Paired Swaps in a Minibinder Against a PARP Catalytic Domain-Containing Protein

The target was the PARP catalytic domain-containing protein from Vitrella brassicaformis.

Target sequence: MIAYHQTDEKSAKNIYHRGVDISLCQPYIAGKGFYTTSREDYTHHKAHNRGFMVKLGLRLGRARIFDEDGRGRARARGPLNEPLDGERLKAMGYDSVIVAYTNFLEYIIYEGARAVPLDWYPYPRQRH

Starting binder sequence: SKEEREPLTEEEKEDLTEQMLEVVRSLVKKGNFKGVNLIKSLLDYYFDEEEAQEVLEKIEEIEQ

In silico complex, binder last:
């Protein structure tokens, strides 16, 4: 799965050369994980740090799927209603979270080995 | 090509299908058909061509 993550230059360089390290990630609506989008142009409002894009290939595995209101399987309330993390997802038998927004998908992984950095570059792109 | 398709068991594919249908029902209730199209975009990642068509038909039934 192709995915995008916007961050600062130092973090983008480290991700590209060293891979994704979940221990360096902050918790958000789907817990402590690495947050990506299906589209470059929807990373700007979601990113806490900006200026550089990382393009990645993801191995999502077995996903837990929600809409942005946290709608999904009745057994688990979505990331919008209660915190989730990699340990809880693994106990439930899931490898990743997918959140369906109106214009893009958000992909959250909890293991760095599920991401292969493909490229990194300044964003917005310069000199078109 | 199927080279990017995520390998799942039959049970895991059934669970994923039920999750997709539940989310699609929610999105249709809200009139969010762009969101339904985003769910459809996952089909070729998880399913072969025949499986994807079967799930797509179920999604399209919900849209109607």
């Amino acid at each position: 799965m192709i995915a995008y993550h916007q961050t600062d230059e130092k973090s983008a360089k480290n991700i590209y050369h060293r891979g994704v390290d979940i221990s360096l990630c902050q918790p958000y609506i789907a817990g402590k994980g690495f947050y990506t989008t299906s589209r470059e142009d929807y990373t700007h409002h979601k990113a806490h740090n900006r200026g550089f894009m990382v393009k990645l290939g993801l191995r999502l595995g077995r996903a837990r799927i929600f809409d942005e209101d946290g709608r999904g399987r009745a057994r688990a309330r979505g990331p919008l209603n209660e915190p989730l993390d990699g340990e809880r997802l693994k106990a439930m038998g899931y490898d990743s979270v997918i959140v369906a927004y109106t214009n893009f998908l958000e992909y959250i992984i909890y293991e760095g080995a599920r991401a292969v950095p493909l490229d990194w570059y300044p964003y917005p792109r310069q000199r078109h | 090509s199927k080279e990017e398709r995520e390998p799942l068991t039959e049970e895991e594919k059934e669970d994923l299908t039920e999750q997709m249908l539940e989310v699609v029902r929610s999105l249709v209730k809200k009139g969010n058909f762009k969101g339904v199209n985003l769910i459809k975009s996952l089909l070729d990642y998880y399913f072969d061509e025949e499986e994807a068509q079967e799930v797509l038909e179920k999604i399209e039934e919900i849209e109607q």

All structures here were computed, and the direction of each change in binding was likewise predicted by computation, with no measurement to confirm it.

1. The first variant carried D15M + K34Y. It was predicted to bind far more weakly than the current lead, the starting design, which was kept. In the lead, Asp15 on binder helix 1 formed a salt bridge with target Arg62 and a hydrogen bond to target Tyr94; Met15 held no lasting contact. On helix 2, Lys34 had rested against target Thr102, while Tyr34 only grazed Thr102 and Asn103. Methionine has no charge to offer Arg62, which may have contributed, but the two swaps cannot be separated.

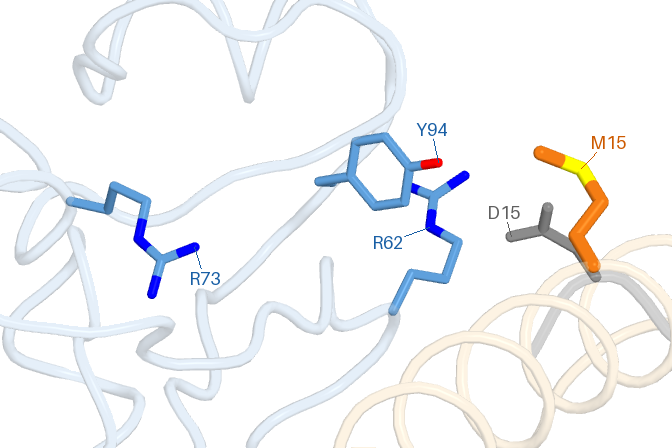
Close-up of D15M, with the old side chain in gray, the new one in orange and target residues Arg62, Arg73 and Tyr94 in blue. Throughout, dashed lines are the polar contacts of just the one model drawn; the text follows the consensus of the predictions, so the two can differ.

2. The next variant combined S26Y + Y46Q. Predicted affinity decreased greatly, and the lead was unchanged. Ser26, on helix 1, had hydrogen-bonded to target Asp67, and Tyr46, on helix 2, to the backbone of target Gly61. The variant could not be placed reliably on the target, so its new contacts cannot be read. Tyrosine is much larger than serine and may have fitted poorly beside Asp67, though the change at Tyr46 could equally have mattered.

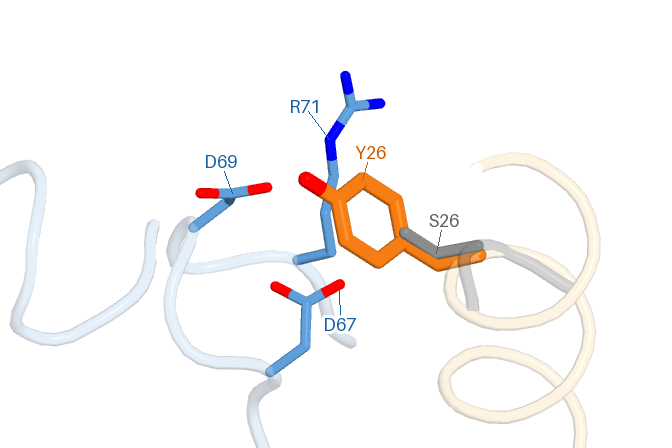
Close-up of S26Y, the variant laid onto the earlier design's pose, with target residues Asp67, Asp69 and Arg71.

3. E22N + L42G followed. This variant ranked far lower than the lead and was not carried forward. Leu42, on helix 2, had sat against target Ile98 and Leu105, and Gly42 kept no lasting contact there. Glu22, on helix 1, had touched target Gly72, a contact that Asn22 also lost. Binder Glu6 gained a contact with target Arg59. Glycine has no side chain to cover a hydrophobic surface, which probably accounts for part of the predicted loss.

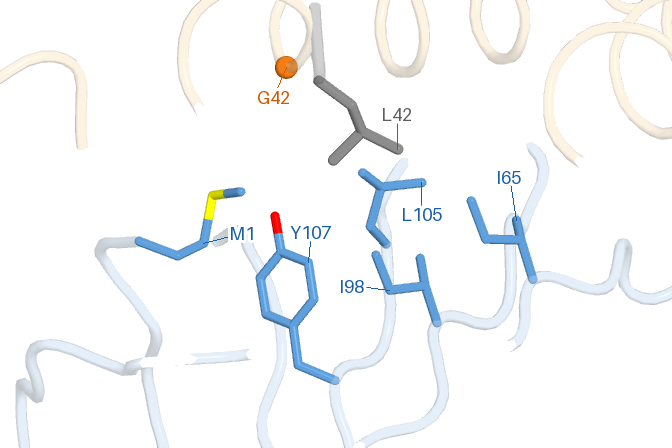
Close-up of L42G, with target residues Met1, Ile65, Ile98, Leu105 and Tyr107.

4. In the variant D15W + V23N, both swaps fell on helix 1. It was predicted to bind much more weakly, so the lead stayed as it was. Asp15 had paired with target Arg62 and hydrogen-bonded to Tyr94, and Val23 had lain against target Ile65 and Phe66. No dependable placement was obtained for the variant, so the fate of these contacts is unknown. Tryptophan is bulky and uncharged, a plausible mismatch for a site where aspartate met an arginine, but the pair was tested only together.

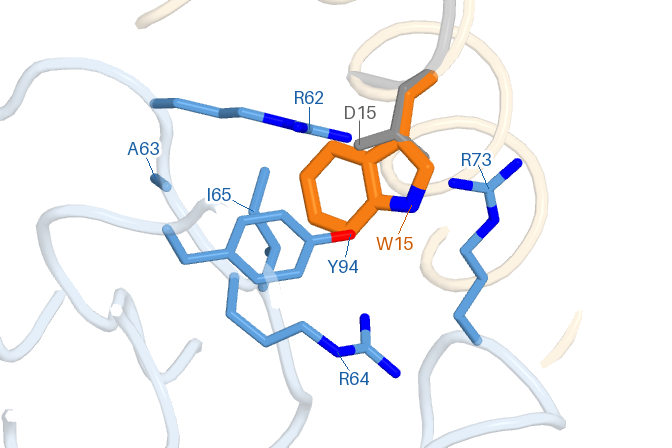
Close-up of D15W, the variant laid onto the earlier design's pose, with target residues Arg62, Ala63, Arg64, Ile65, Arg73 and Tyr94.

5. K30R + G35A came next. Predicted affinity increased, and this variant became the current lead, with both swaps carried forward. At the end of helix 1, Lys30 had formed salt bridges with target Asp67 and Asp69. Arg30 kept the one to Asp67, lay against Asp69 and added a hydrogen bond to the backbone of Glu68. On helix 2, residue 35 went from slight contact with target Tyr101 and Thr102 to none that lasted. Elsewhere, binder Asn32 gained a hydrogen bond to the backbone of Thr102, and Ser41 reached Met1. Arginine preserved the positive charge facing an acidic patch, which may have helped, but the gain belongs to the pair.

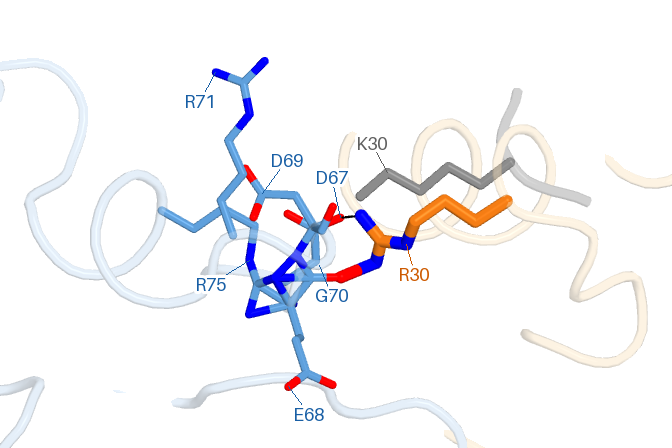
Close-up of K30R, with target residues Asp67, Glu68, Asp69, Gly70, Arg71 and Arg75.

6. R30G + S41D was then built on the new lead. It ranked about level with that lead and was not adopted. Gly30 lost every contact Arg30 had made with target Asp67, Glu68 and Asp69. On helix 2, Asp41 still touched target Met1, as Ser41 had. Removing a charged side chain from an acidic patch might be expected to cost affinity, yet no clear cost was predicted; the contacts do not explain why.

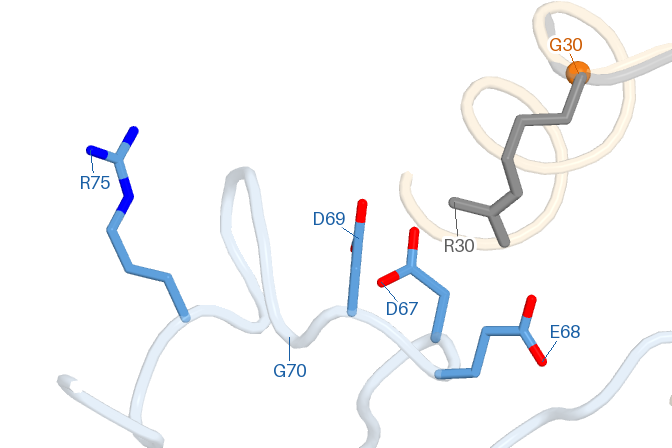
Close-up of R30G, with target residues Asp67, Glu68, Asp69, Gly70 and Arg75.

7. Y45F + Y46R altered neighboring tyrosines on helix 2. The variant was predicted to bind far more weakly, and the lead was retained. Tyr45 had contacted target Met1 and Leu60 and hydrogen-bonded to the backbone of Leu60; Phe45 kept only the Met1 contact. Arg46 preserved the hydrogen bond to the backbone of Gly61 but not the packing against that residue. Phenylalanine lacks tyrosine's hydroxyl, which probably explains the lost hydrogen bond, though not necessarily the whole drop.

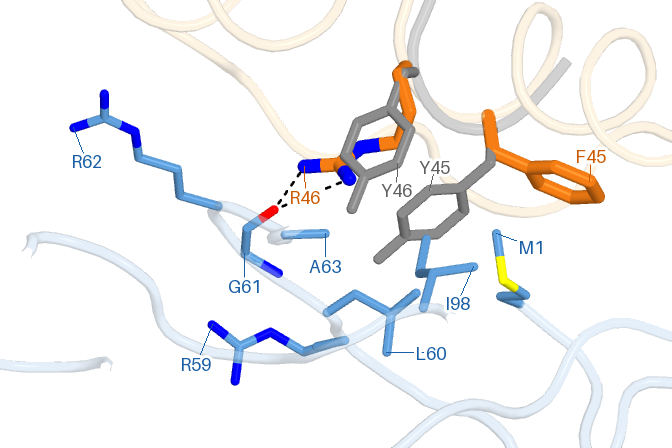
Close-up of Y45F + Y46R, with target residues Met1, Arg59, Leu60, Gly61, Arg62, Ala63 and Ile98.

8. The variant E12D + L42A ranked lower than the lead, which therefore stayed in place. On helix 1, Asp12 remained against target Arg62 and gained a salt bridge with it. On helix 2, Leu42 had covered target Ile98 and Leu105, whereas Ala42 made only marginal contact with Met1 and Leu105. Alanine's smaller hydrophobic side chain probably left this surface less well filled, and the new salt bridge did not make up the predicted loss.

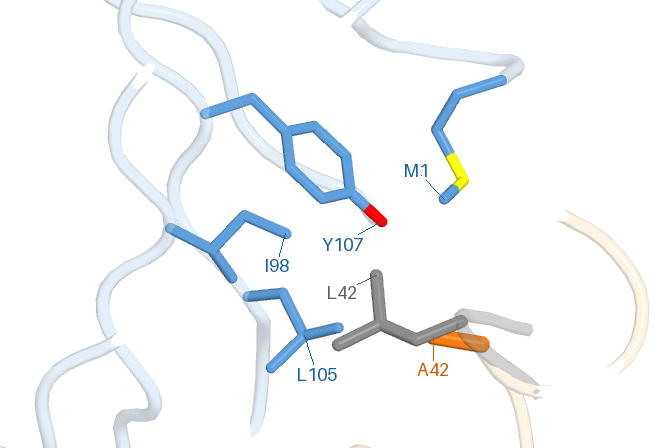
Close-up of L42A, with target residues Met1, Ile98, Leu105 and Tyr107.

9. With L16Y + S41D, predicted affinity fell sharply, and the lead was unchanged. Leu16, on helix 1, had rested against target Ala63. Tyr16 touched Arg62, Ala63 and Ile65 and formed hydrogen bonds to the backbone of Gly61 and Ala63. Asp41 lost the contact with Met1, and Arg30 lost its hydrogen bond to the backbone of Glu68. The added contacts at position 16 do not explain the lower rank. Tyrosine's greater size may have disturbed the surrounding fit, but that is only an inference.

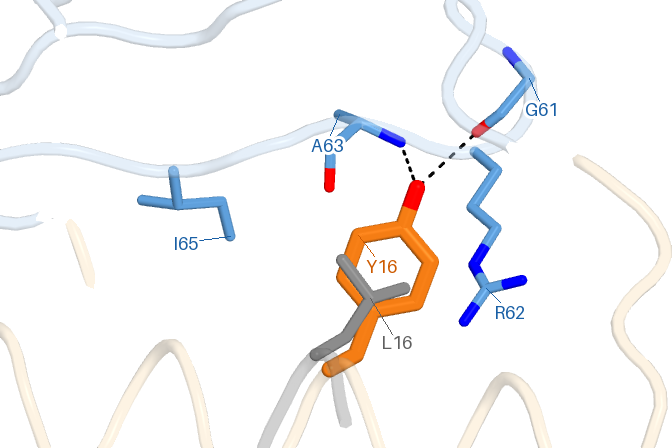
Close-up of L16Y, with target residues Gly61, Arg62, Ala63 and Ile65.

10. Q19V + N32S was predicted to bind more weakly than the lead and was set aside. Gln19, on helix 1, had hydrogen-bonded to target Arg64 and to the backbone of Ala63 and Ile65. In the variant the binder adopted a different pose, with Val19 against Met1. In the loop after helix 1, Ser32 lost the hydrogen bond Asn32 had made to the backbone of Thr102. Valine's side chain cannot form hydrogen bonds, so losing glutamine's network is a likely contributor.

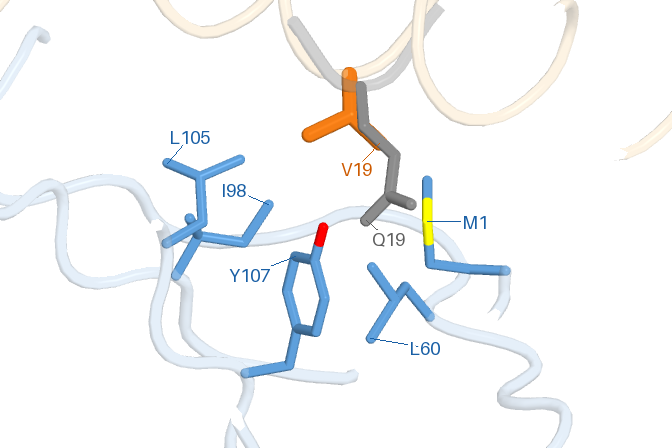
Close-up of Q19V, the old binder laid onto the new pose, with target residues Met1, Leu60, Ile98, Leu105 and Tyr107.

11. L38F + Y46W placed two aromatic residues on helix 2. The variant ranked far below the lead, which was kept. Phe38 still covered target Asn103, Phe104 and Leu105 but no longer Ala100. Trp46 kept the hydrogen bond to the backbone of Gly61 and newly contacted Leu60, Ala63 and Ile98. Elsewhere, Gln19 lost its contact with Ile65 and Ser41 its contact with Met1. Most direct contacts survived, so they do not account for so large a drop; the larger side chains may have fitted less well.

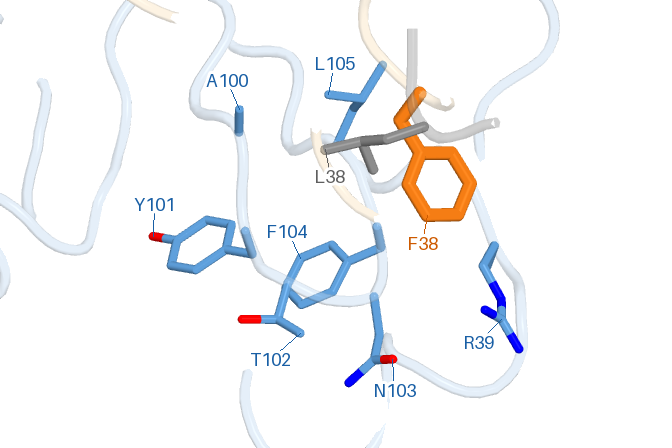
Close-up of L38F, with target residues Arg39, Ala100, Tyr101, Thr102, Asn103, Phe104 and Leu105.

12. Another helix 1 pair was D15W + R30Y. A large decrease in predicted affinity left the lead in place. The binder settled in a different pose, where Trp15 lay against target Ile2, Gly57 and Leu58, and Tyr30 hydrogen-bonded to Arg62. The salt bridges from Asp15 to Arg62 and from Arg30 to Asp67 were both gone. Two charged residues had become bulky aromatic ones, which may have favored the shift, but neither swap can be blamed alone.

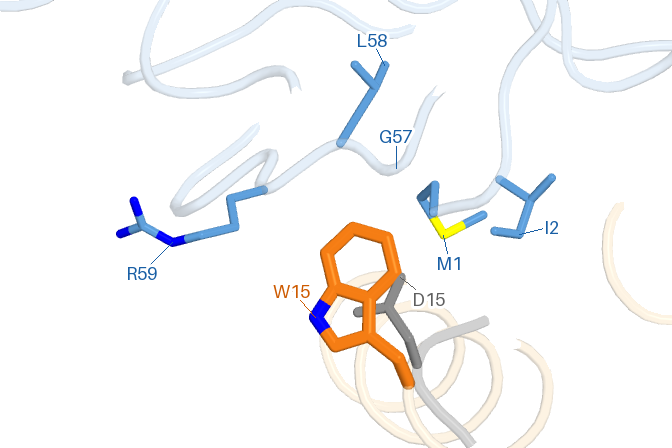
Close-up of D15W, the old binder laid onto the new pose, with target residues Met1, Ile2, Gly57, Leu58 and Arg59.

13. For E12N + N32S, no clear change in affinity was predicted, and the lead was not replaced. Asn12, on helix 1, still touched target Arg62 as Glu12 had, although it is uncharged. In the loop, Ser32 lost the hydrogen bond to the backbone of Thr102, and Ser41 lost its contact with Met1. Retained contact at position 12 may have softened the effect. As a pair, the swaps suggest that neither Glu12's charge nor Asn32's hydrogen bond was critical.

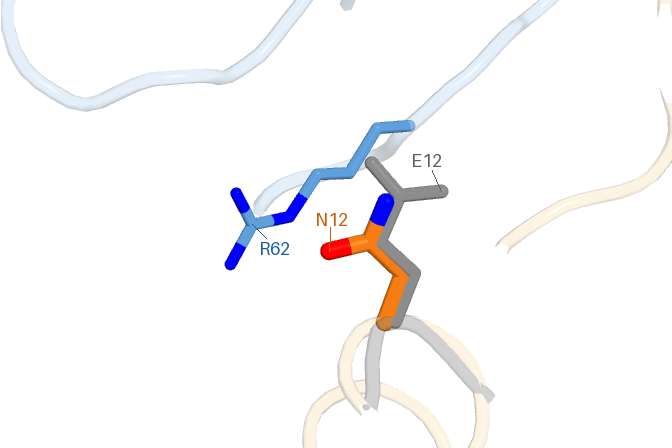
Close-up of E12N, with target residue Arg62.

14. L27M + R30Y was predicted to bind far more weakly, so the lead held. Leu27, on helix 1, had no lasting target contact, while Arg30 formed the salt bridge with Asp67, hydrogen-bonded to the backbone of Glu68 and lay against Asp69. The variant gave no trustworthy placement from which to read new contacts. A bulky tyrosine may suit this acidic patch poorly, although L27M was changed alongside it.

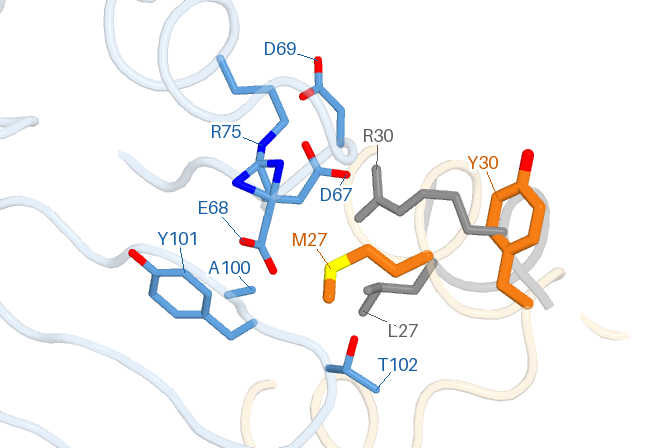
Close-up of R30Y + L27M, the variant laid onto the earlier design's pose, with target residues Asp67, Glu68, Asp69, Arg75, Ala100, Tyr101 and Thr102.

15. The variant D15M + S41I ranked about the same as the lead and was not carried forward. Met15 lost the salt bridge with target Arg62 and the hydrogen bond to Tyr94, but still lay against Arg62. On helix 2, Ile41 gave up Ser41's contact with Met1, while Leu27 gained one with Asp67. Methionine's flexible side chain may have partly compensated for the missing charge. In this setting, at least, the Asp15 salt bridge did not appear indispensable.

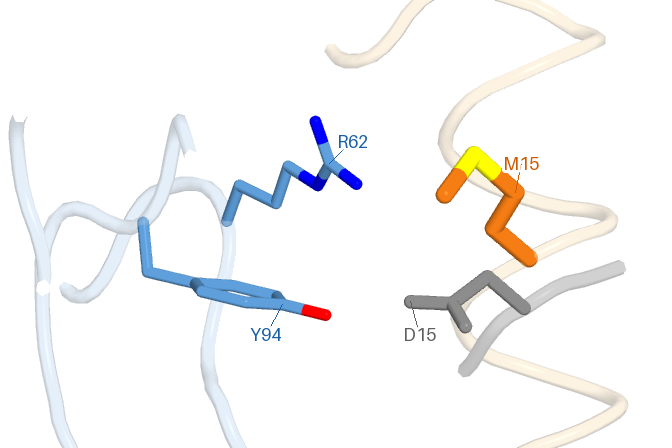
Close-up of D15M, with target residues Arg62 and Tyr94.

16. E3Q + V23N was tried next. It was predicted to bind more tightly, and it became the current lead with both swaps retained. Glu3, in the loop before helix 1, had no lasting contact; Gln3 touched target Met1. On helix 1, Val23 had lain against Asp67, whereas Asn23 contacted Ile65 and Asp67 and hydrogen-bonded to the backbone of Ile65. Leu27 also gained a contact with Asp67. Asparagine's polar side chain can form a hydrogen bond that valine's cannot, but how much either swap contributed is unresolved.

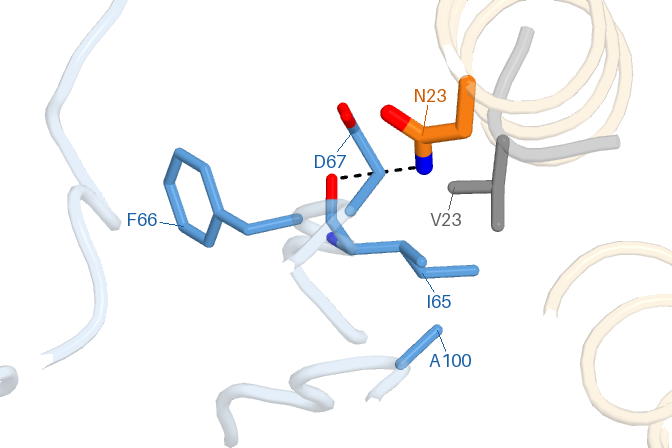
Close-up of V23N, with target residues Ile65, Phe66, Asp67 and Ala100.

17. Against this new lead, L38M + Y45L brought a large predicted decrease in affinity and was rejected. Both residues sit on helix 2. Leu38 had covered target Asn103, Phe104 and Leu105; Tyr45 had contacted Met1 and Leu60 and hydrogen-bonded to the backbone of Leu58 and Leu60. The variant's position on the target was too uncertain to interpret. Leucine cannot replace tyrosine's hydrogen bonds, a probable factor, but the effect of L38M is not separable.

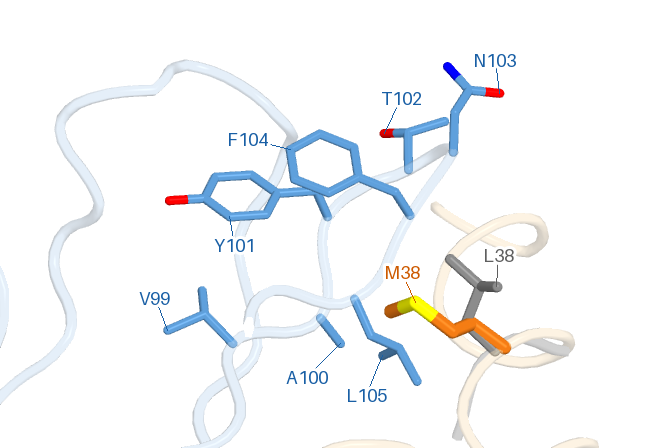
Close-up of L38M, the variant laid onto the earlier design's pose, with target residues Val99, Ala100, Tyr101, Thr102, Asn103, Phe104 and Leu105.

18. A35M + L42W enlarged two helix 2 side chains. The variant ranked far lower, and the lead remained. Ala35 had only brushed target Ala100, Tyr101 and Thr102, while Leu42 had sat firmly against Ile98 and Leu105. Again, no reliable placement emerged. Tryptophan may be too large for the space leucine filled, though the added bulk at position 35 could also have contributed.

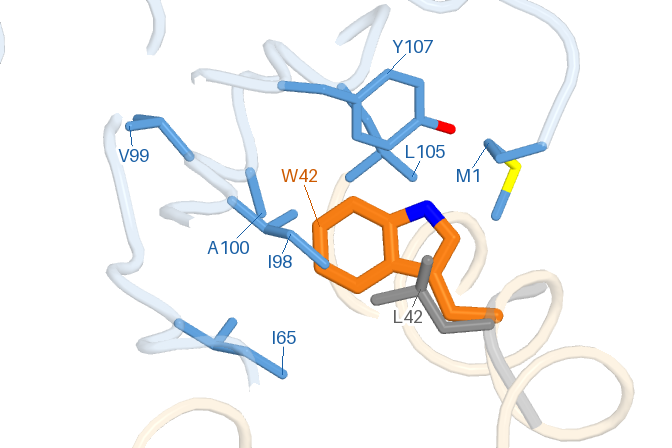
Close-up of L42W, the variant laid onto the earlier design's pose, with target residues Met1, Ile65, Ile98, Val99, Ala100, Leu105 and Tyr107.

19. N23V + I59M restored valine at position 23 and changed a helix 3 residue. Predicted affinity was essentially unchanged, and the lead was kept. Val23 still touched target Ile65 but lost Asn23's hydrogen bond to the Ile65 backbone and its contact with Asp67. Neither Ile59 nor Met59 held a lasting target contact. The hydrophobic contact with Ile65 may have offset the lost polar one, so asparagine had no clear advantage here.

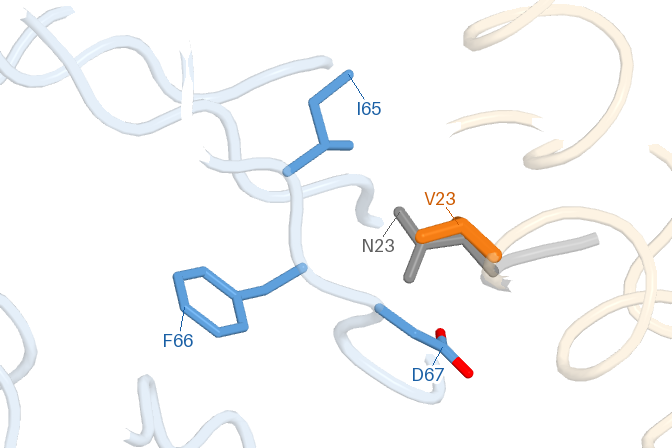
Close-up of N23V, with target residues Ile65, Phe66 and Asp67.

The overall best design was the variant from trial 16, which differs from the start by E3Q, V23N, K30R and G35A and is predicted to bind more tightly than it.

Final binder sequence: SKQEREPLTEEEKEDLTEQMLENVRSLVKRGNFKAVNLIKSLLDYYFDEEEAQEVLEKIEEIEQ

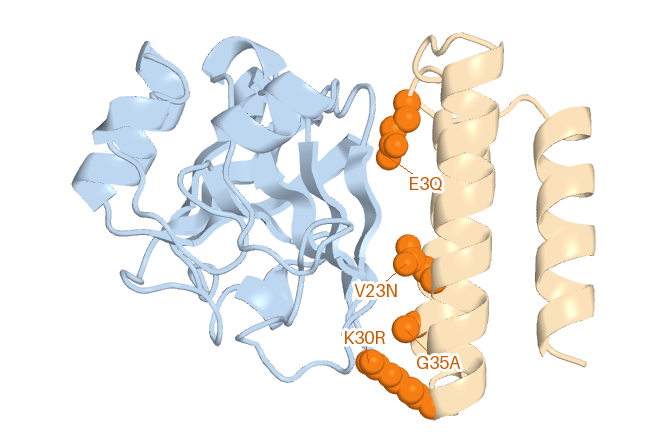
The whole final complex, with the target in pale blue, the binder in pale orange and the side chains that differ from the start as orange spheres.

The predictions favor a binder that sets two helices against the target's hydrophobic strand residues while meeting the charged and backbone groups around them. On helix 2, position 42 gave the most consistent lesson: leucine suits Ile98 and Leu105, while glycine, alanine and tryptophan all accompanied lower ranks. Leu38 and Leu16 are also best kept, though their replacements were tested only in pairs. Tyr45 and Tyr46 appear important for contacts along Met1, Leu60 and Gly61; every variant altering either ranked far lower, but always with another swap present.

On helix 1, position 19 favors a side chain that can hydrogen-bond, such as glutamine. At position 15, aspartate matches Arg62; methionine was tolerated in one pairing but not another, and tryptophan did poorly in both of its pairings. At position 30, arginine suits the acidic patch around Asp67, yet glycine brought no clear penalty, so the charge seems helpful at most. Tyrosine there accompanied large predicted losses twice. Position 23 accepts valine or asparagine, and positions 12, 32 and 41 tolerated some changes.

The main things to avoid are bulky aromatic swaps at positions 15, 16, 30 and 42, and small side chains at position 42. New contacts alone are a poor guide: several variants gained them and still ranked lower.